# A nanobody against a Mesorhizobium DUF982 protein

An isoleucine on one helix of the target, a DUF982 domain-containing protein from Mesorhizobium, offers a hydrophobic foothold between a lysine and a glutamate. The binder is a nanobody modeled against this surface. All structures and binding effects here are computed, and none has been tested experimentally.

Target: MGAFSPLQIRLLDDKSISVSSICEAEQALLGQWPNKRAAVHRDACRLIAAAKDGTCNPAIAFAAFKAAAIEQRLLQPTSKSSALRMLNNVTKDLEA

Starting nanobody: EVQLVESGGGLVQAGGSLRLSCVASGIFIGNDSMAWYRQPPGNERDWVATIVEEITFYADSVKGRFTVSRDNAKNTLYLQMNSLEPEDTATYYCWDFDNDIWGQGTLVTVSS

Predicted complex (target, then binder):
């Protein structure tokens, strides 16, 4: 189903989405991004569309999407960071 | 225990080159998504470049002049900066996105 490790994206409208496929990346790129004129956002859009058409390696297109999300600070820390946050919350409860 | 340490910054004339290093301790960074950011004096931290699965992406202002690479044997990320301009003056930071760890930064000053 998802061909890629999931990315947790928080858009400007505070919508949180999990992206793990070319289709989901395409949908996320249509959302509320801070700067749709940035070269890295435009490149992501172009490469994602090319991957859907079979003219671009999906891995390259997904990497472009991830780079765009990082550049605009929409990408939450990885699932490793999410697991660590859950562990930290339990630790804080024990310390209280 | 886990840290990223940048080095290689300094004073250089416009048109010159520098190579920055980001050495990781306590984690292996060879498979991580990594980025370079810079903070010009008195300004916000700006994105410079990102490496994802060995694919590199650059800000428009540095494209064609800067190159990201890494050496997994040395657990080190590099930023090769060529054709430096005074506007490149900043403290440069590396960031391991997957572990959410920042380095402490290295200052680059480009004189005219």
């Amino acid at each position: 189903m998802g061909a890629f490790s999931p990315l947790q994206i928080r858009l400007l409208d505070d919508k949180s989405i999990s992206v793990s496929s070319i289709c989901e990346a395409e949908q996320a790129l249509l959302g509320q991004w801070p700067n749709k004129r940035a070269a890295v956002h435009r490149d992501a859009c172009r490469l994602i569309a090319a991957a859907k058409d079979g003219t671009c390696n999906p891995a390259i297109a997904f990497a472009a999407f991830k780079a765009a999300a990082i550049e605009q600070r929409l990408l939450q820390p990885t699932s490793k960071s999410s697991a660590l946050r859950m562990l930290n919350n339990v630790t804080k409860d024990l310390e209280a | 225990e886990v840290q990223l340490v940048e080095s290689g910054g300094g004073l250089v004339q416009a048109g010159g080159s520098l190579r920055l290093s980001c050495v990781a301790s306590g984690i292996f960074i060879g498979n991580d998504s990594m980025a370079w950011y810079r903070q010009p004096p008195g300004n916000e931290r700006d994105w410079v470049a990102t490496i994802v699965e060995e694919i590199t992406f650059y800000a428009d202002s540095v494209k064609g002049r800067f190159t990201v690479s890494r050496d997994n044997a040395k657990n080190t990320l590099y930023l090769q900066m060529n054709s430096l301009e005074p506007e490149d003056t900043a403290t440069y930071y590396c960031w391991d996105f997957d572990n959410d760890i920042w380095g402490q930064g290295t200052l680059v000053t480009v004189s005219s």

Numbering runs sequentially along each chain, without an antibody scheme. Every substitution is in the binder. Each mutant is compared with the reference, the best design so far.

## Around target Lys66

Binder Phe97, in CDR3, rests against target Lys66, Ile70, Leu75, Gln76 and Pro77. Which binds more strongly, the reference or the phenylalanine 97 to leucine mutant?

Prediction: The reference, by far. The mutant has no reliable docked position, perhaps because leucine cannot cover this patch as a flat ring does.

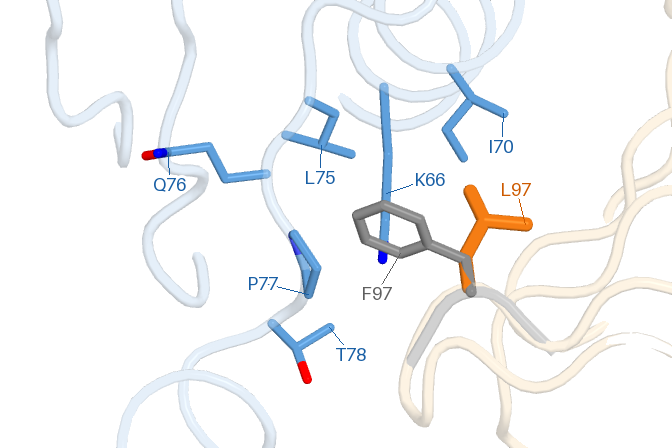
Phenylalanine 97 (gray) to leucine (orange), overlaid on the reference pose, with target Lys66, Ile70 and Leu75 to Thr78 in blue. Only one of the repeated predictions is pictured each time, with dashes for its possible hydrogen bonds; the text goes by what most predictions agree on, which may be fewer bonds.

Binder Val52, in CDR2, touches target Ala63 and Lys66. Does the nanobody attach better after valine 52 to alanine?

Prediction: No, much less well. Its placement becomes uncertain, suggesting that a lone methyl group leaves too much space against the helix.

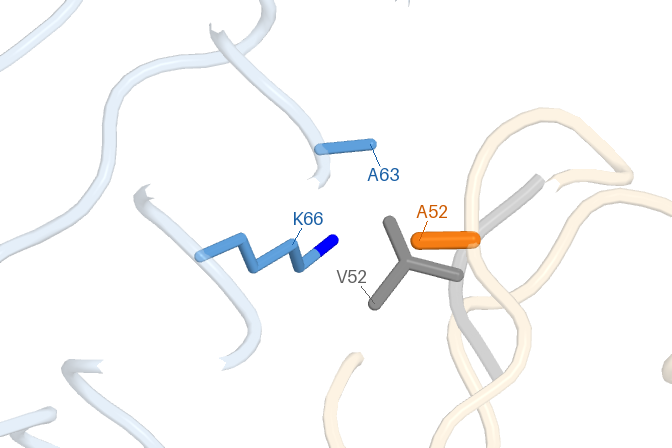
Valine 52 to alanine, with target Ala63 and Lys66.

## Beneath CDR3 and CDR2

Binder Asn99, in CDR3, makes no lasting target contact. Is asparagine 99 to tyrosine worth synthesizing for tighter binding?

Prediction: Yes, likely worth it. The ring lies against target Lys80 and Leu84, probably burying nonpolar surface, and binder Asp32 gains a salt bridge to Lys80. Tyr99 joins the reference.

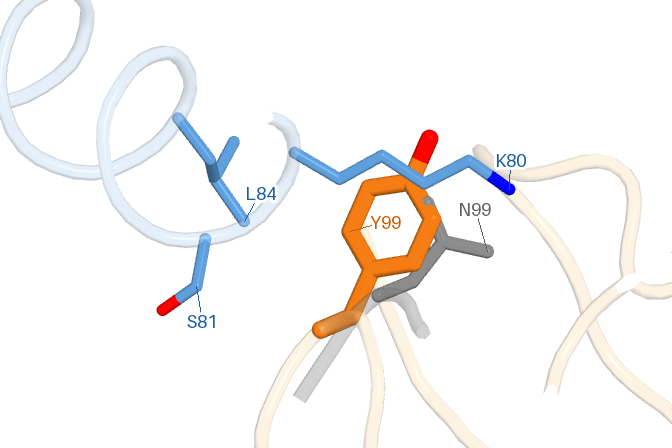
Asparagine 99 to tyrosine, with target Lys80, Ser81 and Leu84.

Binder Val52 now contacts target Ala63, Lys66 and Ala67. Does valine 52 to leucine favor binding or disfavor it?

Prediction: It strongly disfavors it. Leucine meets the same residues, but binder Ile55 loses target Ile60. The longer side chain may push CDR2 outward.

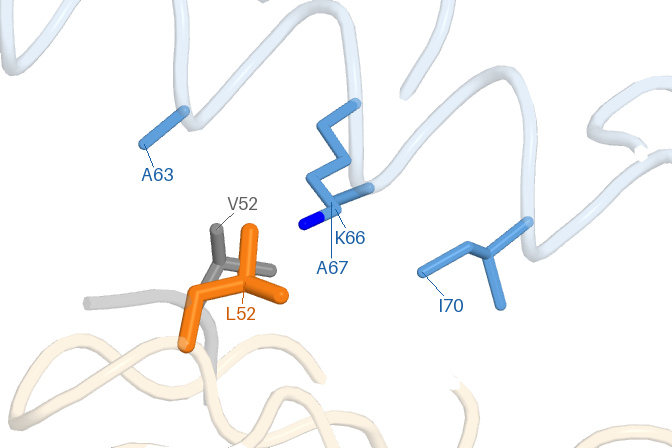
Valine 52 to leucine, with target Ala63, Lys66, Ala67 and Ile70.

Binder Phe97 sits on target Ile70 and Leu75 in this reference. Tighter or looser binding after phenylalanine 97 to methionine?

Prediction: Looser. Methionine keeps both partners and adds Lys66, and binder Tyr37 hydrogen-bonds to the Ile70 backbone. However, binder Lys63 loses its salt bridge to target Asp43. A flexible chain probably anchors the loop less well than a ring.

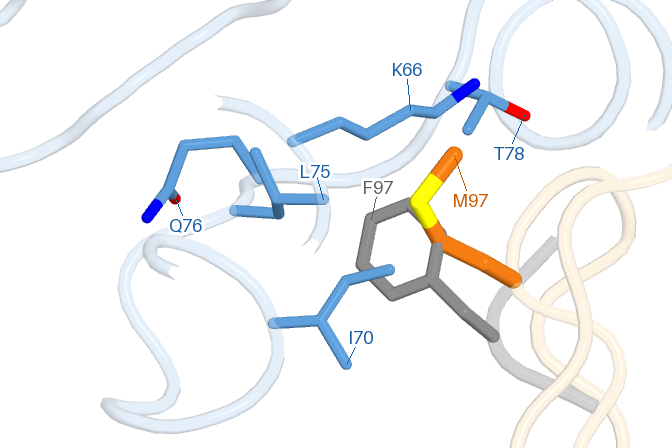
Phenylalanine 97 to methionine, with target Lys66, Ile70, Leu75, Gln76 and Thr78.

Binder Thr50, in CDR2, leans on target Ala67. Which binds more strongly, the reference or the threonine 50 to serine mutant?

Prediction: Neither; they look equivalent. Serine has no persistent contact, while binder Glu53 picks up target Ala63. Threonine's contact seems to contribute little, so the reference stands.

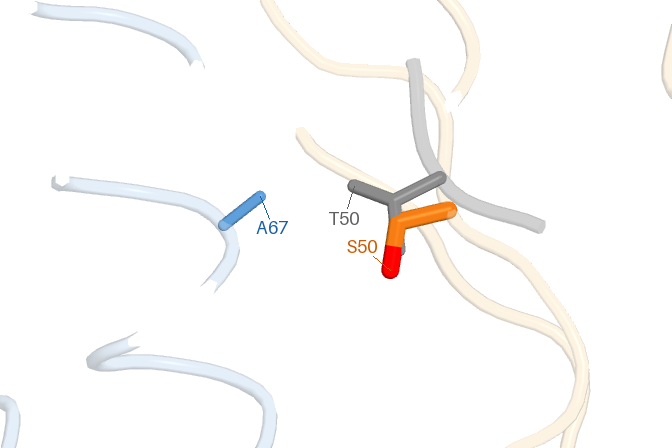
Threonine 50 to serine, with target Ala67.

Binder Tyr99 covers target Lys80 and Leu84. Does the nanobody attach better after tyrosine 99 to phenylalanine?

Prediction: No, about as before. Phenylalanine keeps both contacts, which suggests that the ring matters and the hydroxyl is dispensable. Tyr99 stays.

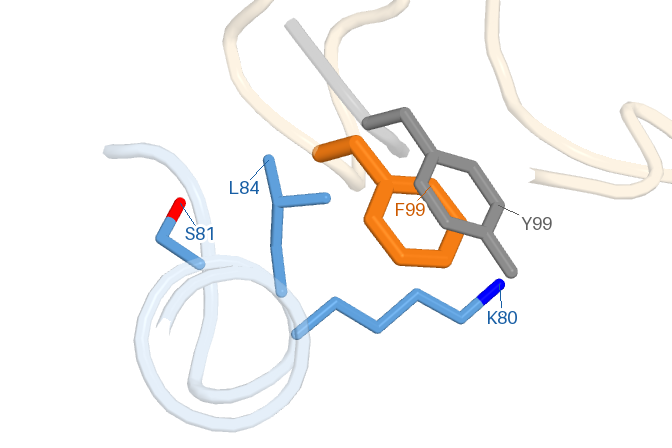
Tyrosine 99 to phenylalanine, with target Lys80, Ser81 and Leu84.

Binder Val52 still faces target Ala63, Lys66 and Ala67. Is valine 52 to phenylalanine worth making?

Prediction: No, it probably binds far worse. The ring retains only Ala63. Binder Tyr37 gains a hydrogen bond to the Ile70 backbone, but binder Ile55 loses target Ala63 and the Lys63 bridge to target Asp43 breaks. With alanine and leucine also disfavored, this space appears sized for valine.

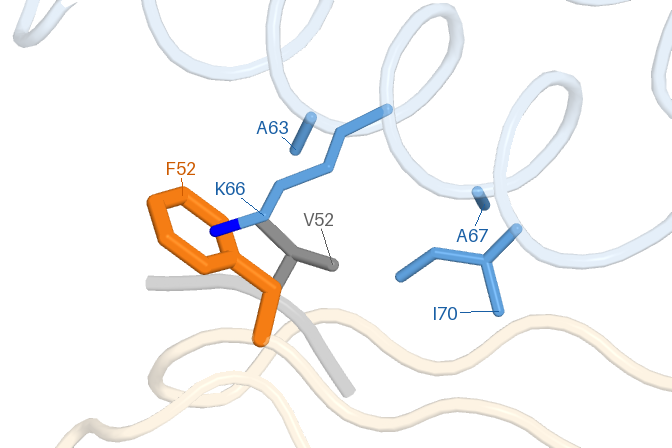
Valine 52 to phenylalanine, with target Ala63, Lys66, Ala67 and Ile70.

## The central helix and the loop beyond it

Binder Ser33, in CDR1, hydrogen-bonds to target Lys66. Does serine 33 to arginine favor binding or disfavor it?

Prediction: It heavily disfavors it. No dependable complex emerges. Arginine may crowd the site, and it brings positive charge close to a lysine.

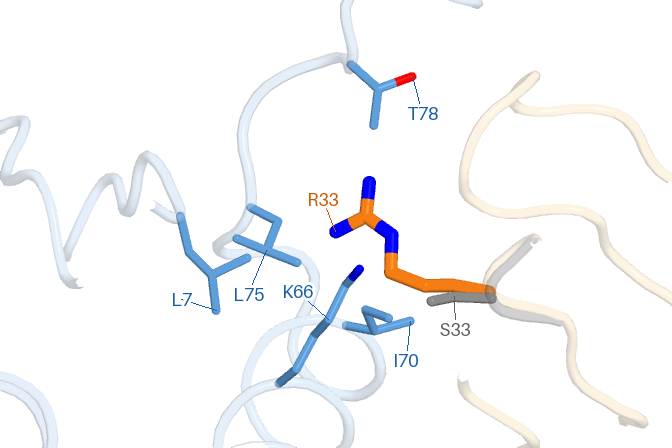
Serine 33 to arginine, overlaid on the reference pose, with target Leu7, Lys66, Ile70, Leu75 and Thr78.

Binder Thr50 touches only target Ala67. Tighter or looser binding after threonine 50 to leucine?

Prediction: Tighter. Leucine spans Ala67, Ile70 and Glu71, probably filling nonpolar space that threonine and serine leave open. Binder Glu53 takes over from Ile55 in touching target Ala63, and the Tyr99 backbone hydrogen-bonds to target Ser81. Leu50 is carried forward.

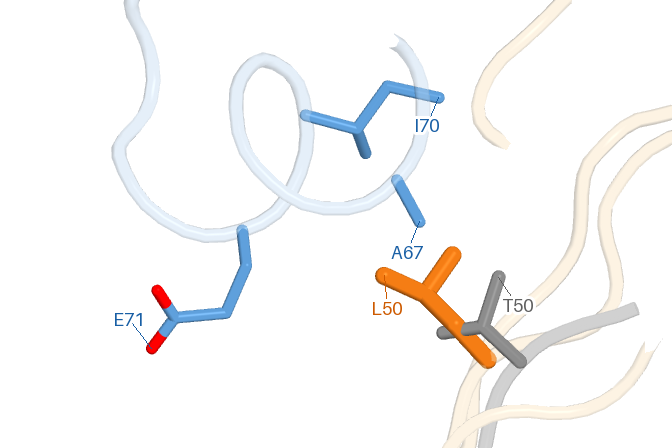
Threonine 50 to leucine, with target Ala67, Ile70 and Glu71.

Binder Asp98, in CDR3, makes backbone hydrogen bonds with target Thr78 and Ser81. Which binds more strongly, the reference or the aspartate 98 to asparagine mutant?

Prediction: They look equivalent. Asparagine only grazes those residues, yet its similar size seems sufficient without the charge. Asp98 remains.

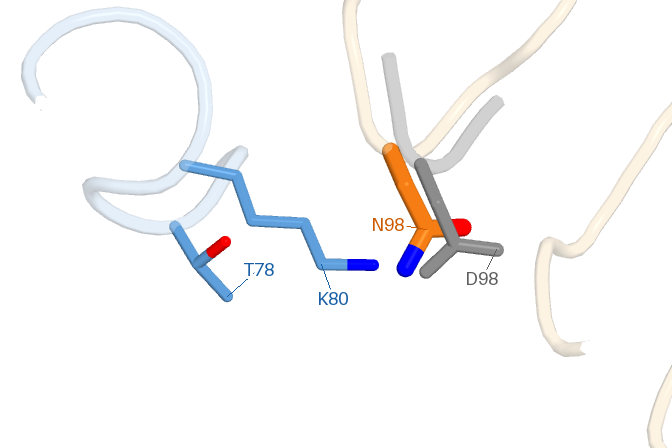
Aspartate 98 to asparagine, with target Thr78 and Lys80.

Binder Ser33 now just brushes target Lys66 and Ile70. Does the nanobody attach better after serine 33 to aspartate?

Prediction: No, about the same. Aspartate touches Ile70, and both it and binder Glu53 form salt bridges with Lys66. Losses in CDR3 may offset this: Phe97 leaves target Gln76, Asp100 leaves Pro77, and Tyr99 loses its bond to Ser81. Ser33 is kept.

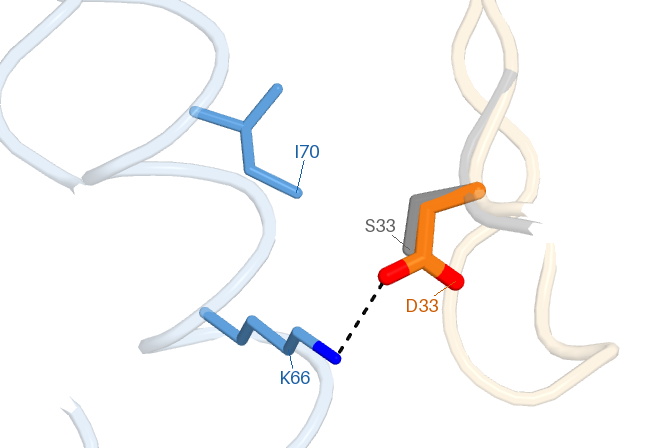
Serine 33 to aspartate, with target Lys66 and Ile70.

With Leu50 present, binder Phe97 contacts target Ile70, Leu75, Gln76 and Pro77. Is phenylalanine 97 to methionine worth synthesizing in this background?

Prediction: No, it likely binds much worse. The model cannot settle on a binding arrangement, further suggesting that this patch needs the ring.

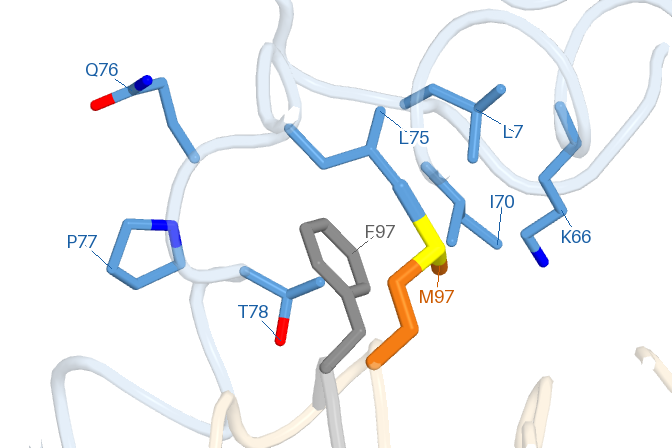
Phenylalanine 97 to methionine, with target Leu7, Lys66, Ile70 and Leu75 to Thr78.

## The CDR2 tip and the flanking loops

Binder Ile55, in CDR2, rests on target Ile60. Does isoleucine 55 to tryptophan favor binding or disfavor it?

Prediction: It favors it. Tryptophan covers Ile60 and Ala63, while binder Glu53 leaves Ala63. This edge of the site apparently has room for a broad ring to bury more hydrophobic surface. Trp55 enters the reference.

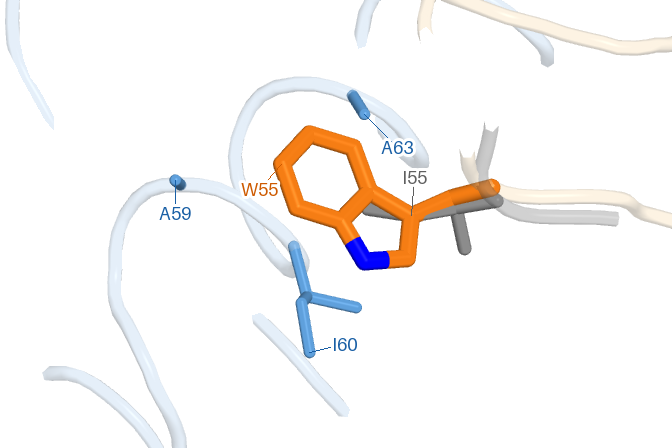
Isoleucine 55 to tryptophan, with target Ala59, Ile60 and Ala63.

Neighboring binder Glu54 has no regular partner on the target. Tighter or looser binding after glutamate 54 to lysine?

Prediction: Looser. Lysine finds no partner either, yet binder Leu50 loses target Glu71 and binder Asp100 loses its salt bridge to target Arg85. Local contacts do not explain this, though the charge reversal might act at a distance.

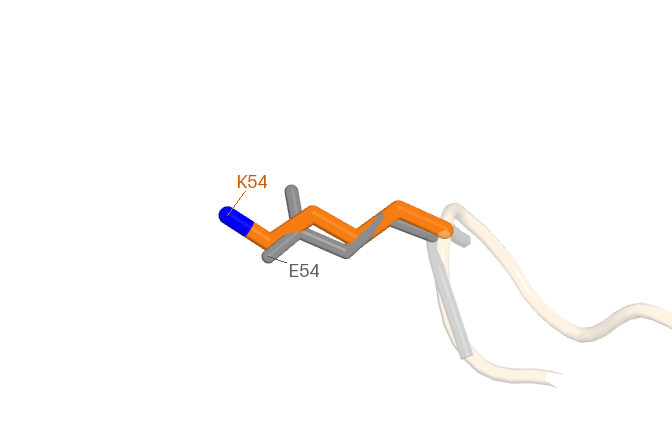
Glutamate 54 to lysine, with no target residue near enough to draw.

Binder Ser33 remains in light contact with target Lys66 and Ile70. Which binds more strongly, the reference or the serine 33 to tyrosine mutant?

Prediction: The reference, by a wide margin. The mutant's position on the target is unresolved. Since aspartate is tolerated but arginine and tyrosine are not, bulk is the likely problem.

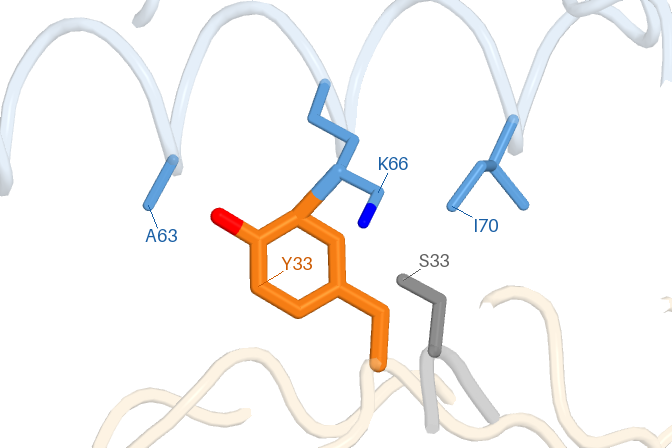
Serine 33 to tyrosine, with target Ala63, Lys66 and Ile70.

Binder Asp98 shares a backbone hydrogen bond with target Ser81. Does the nanobody attach better after aspartate 98 to histidine?

Prediction: No, far less well. Histidine hydrogen-bonds to Thr78 instead. Binder Val2 loses target Leu84, Leu50 loses Glu71, and the Asp100 bridge to Arg85 disappears. The ring may displace CDR3 where the smaller asparagine fits.

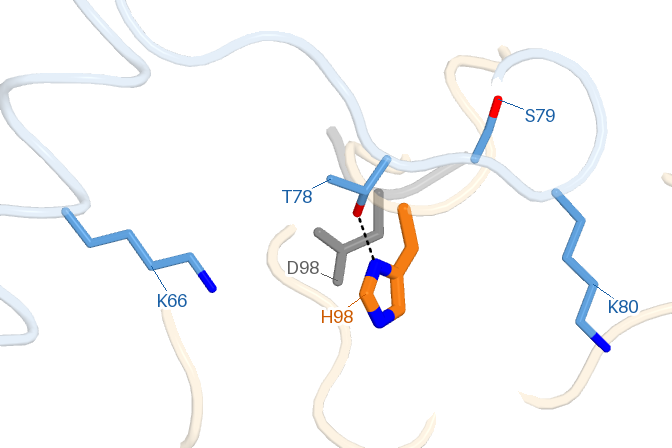
Aspartate 98 to histidine, with target Lys66, Thr78, Ser79 and Lys80.

## The whole interface

The best design combines asparagine 99 to tyrosine, threonine 50 to leucine and isoleucine 55 to tryptophan. It is predicted to bind far better than the starting nanobody, with a confidently modeled interface.

Final nanobody: EVQLVESGGGLVQAGGSLRLSCVASGIFIGNDSMAWYRQPPGNERDWVALIVEEWTFYADSVKGRFTVSRDNAKNTLYLQMNSLEPEDTATYYCWDFDYDIWGQGTLVTVSS

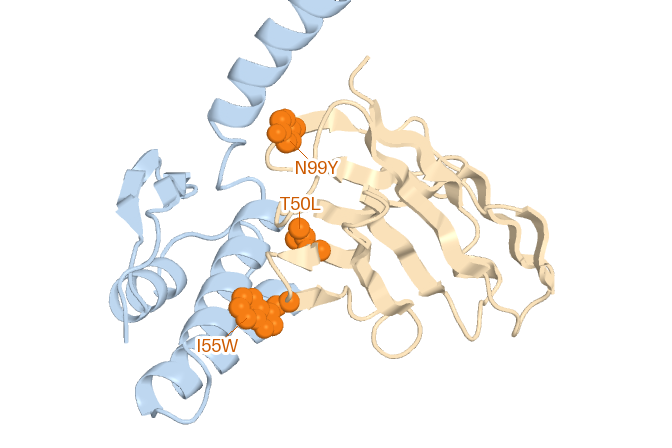
The final complex, with the target pale blue, the binder pale orange and the substituted side chains as orange spheres.

The predictions favor a fitted hydrophobic surface along the target helix from Ile60 to Glu71. That means a broad ring at binder position 55, valine at 52 and leucine at 50, alongside Trp47, Phe57 and Trp95, which are not varied here. In CDR3, they favor phenylalanine at 97 against target Ile70 and the following loop, and tyrosine or phenylalanine at 99 against Lys80 and Leu84.

Modeled salt bridges border this core, pairing binder Asp32, Asp60, Lys63 and Asp100 with target Lys80, Arg42, Asp43 and Arg85, respectively. Adding more at Lys66 brings no predicted net gain. The predictions argue against resizing Val52, replacing the ring at 97 with an aliphatic chain, placing bulky residues at 33 or 98, and putting lysine at 54.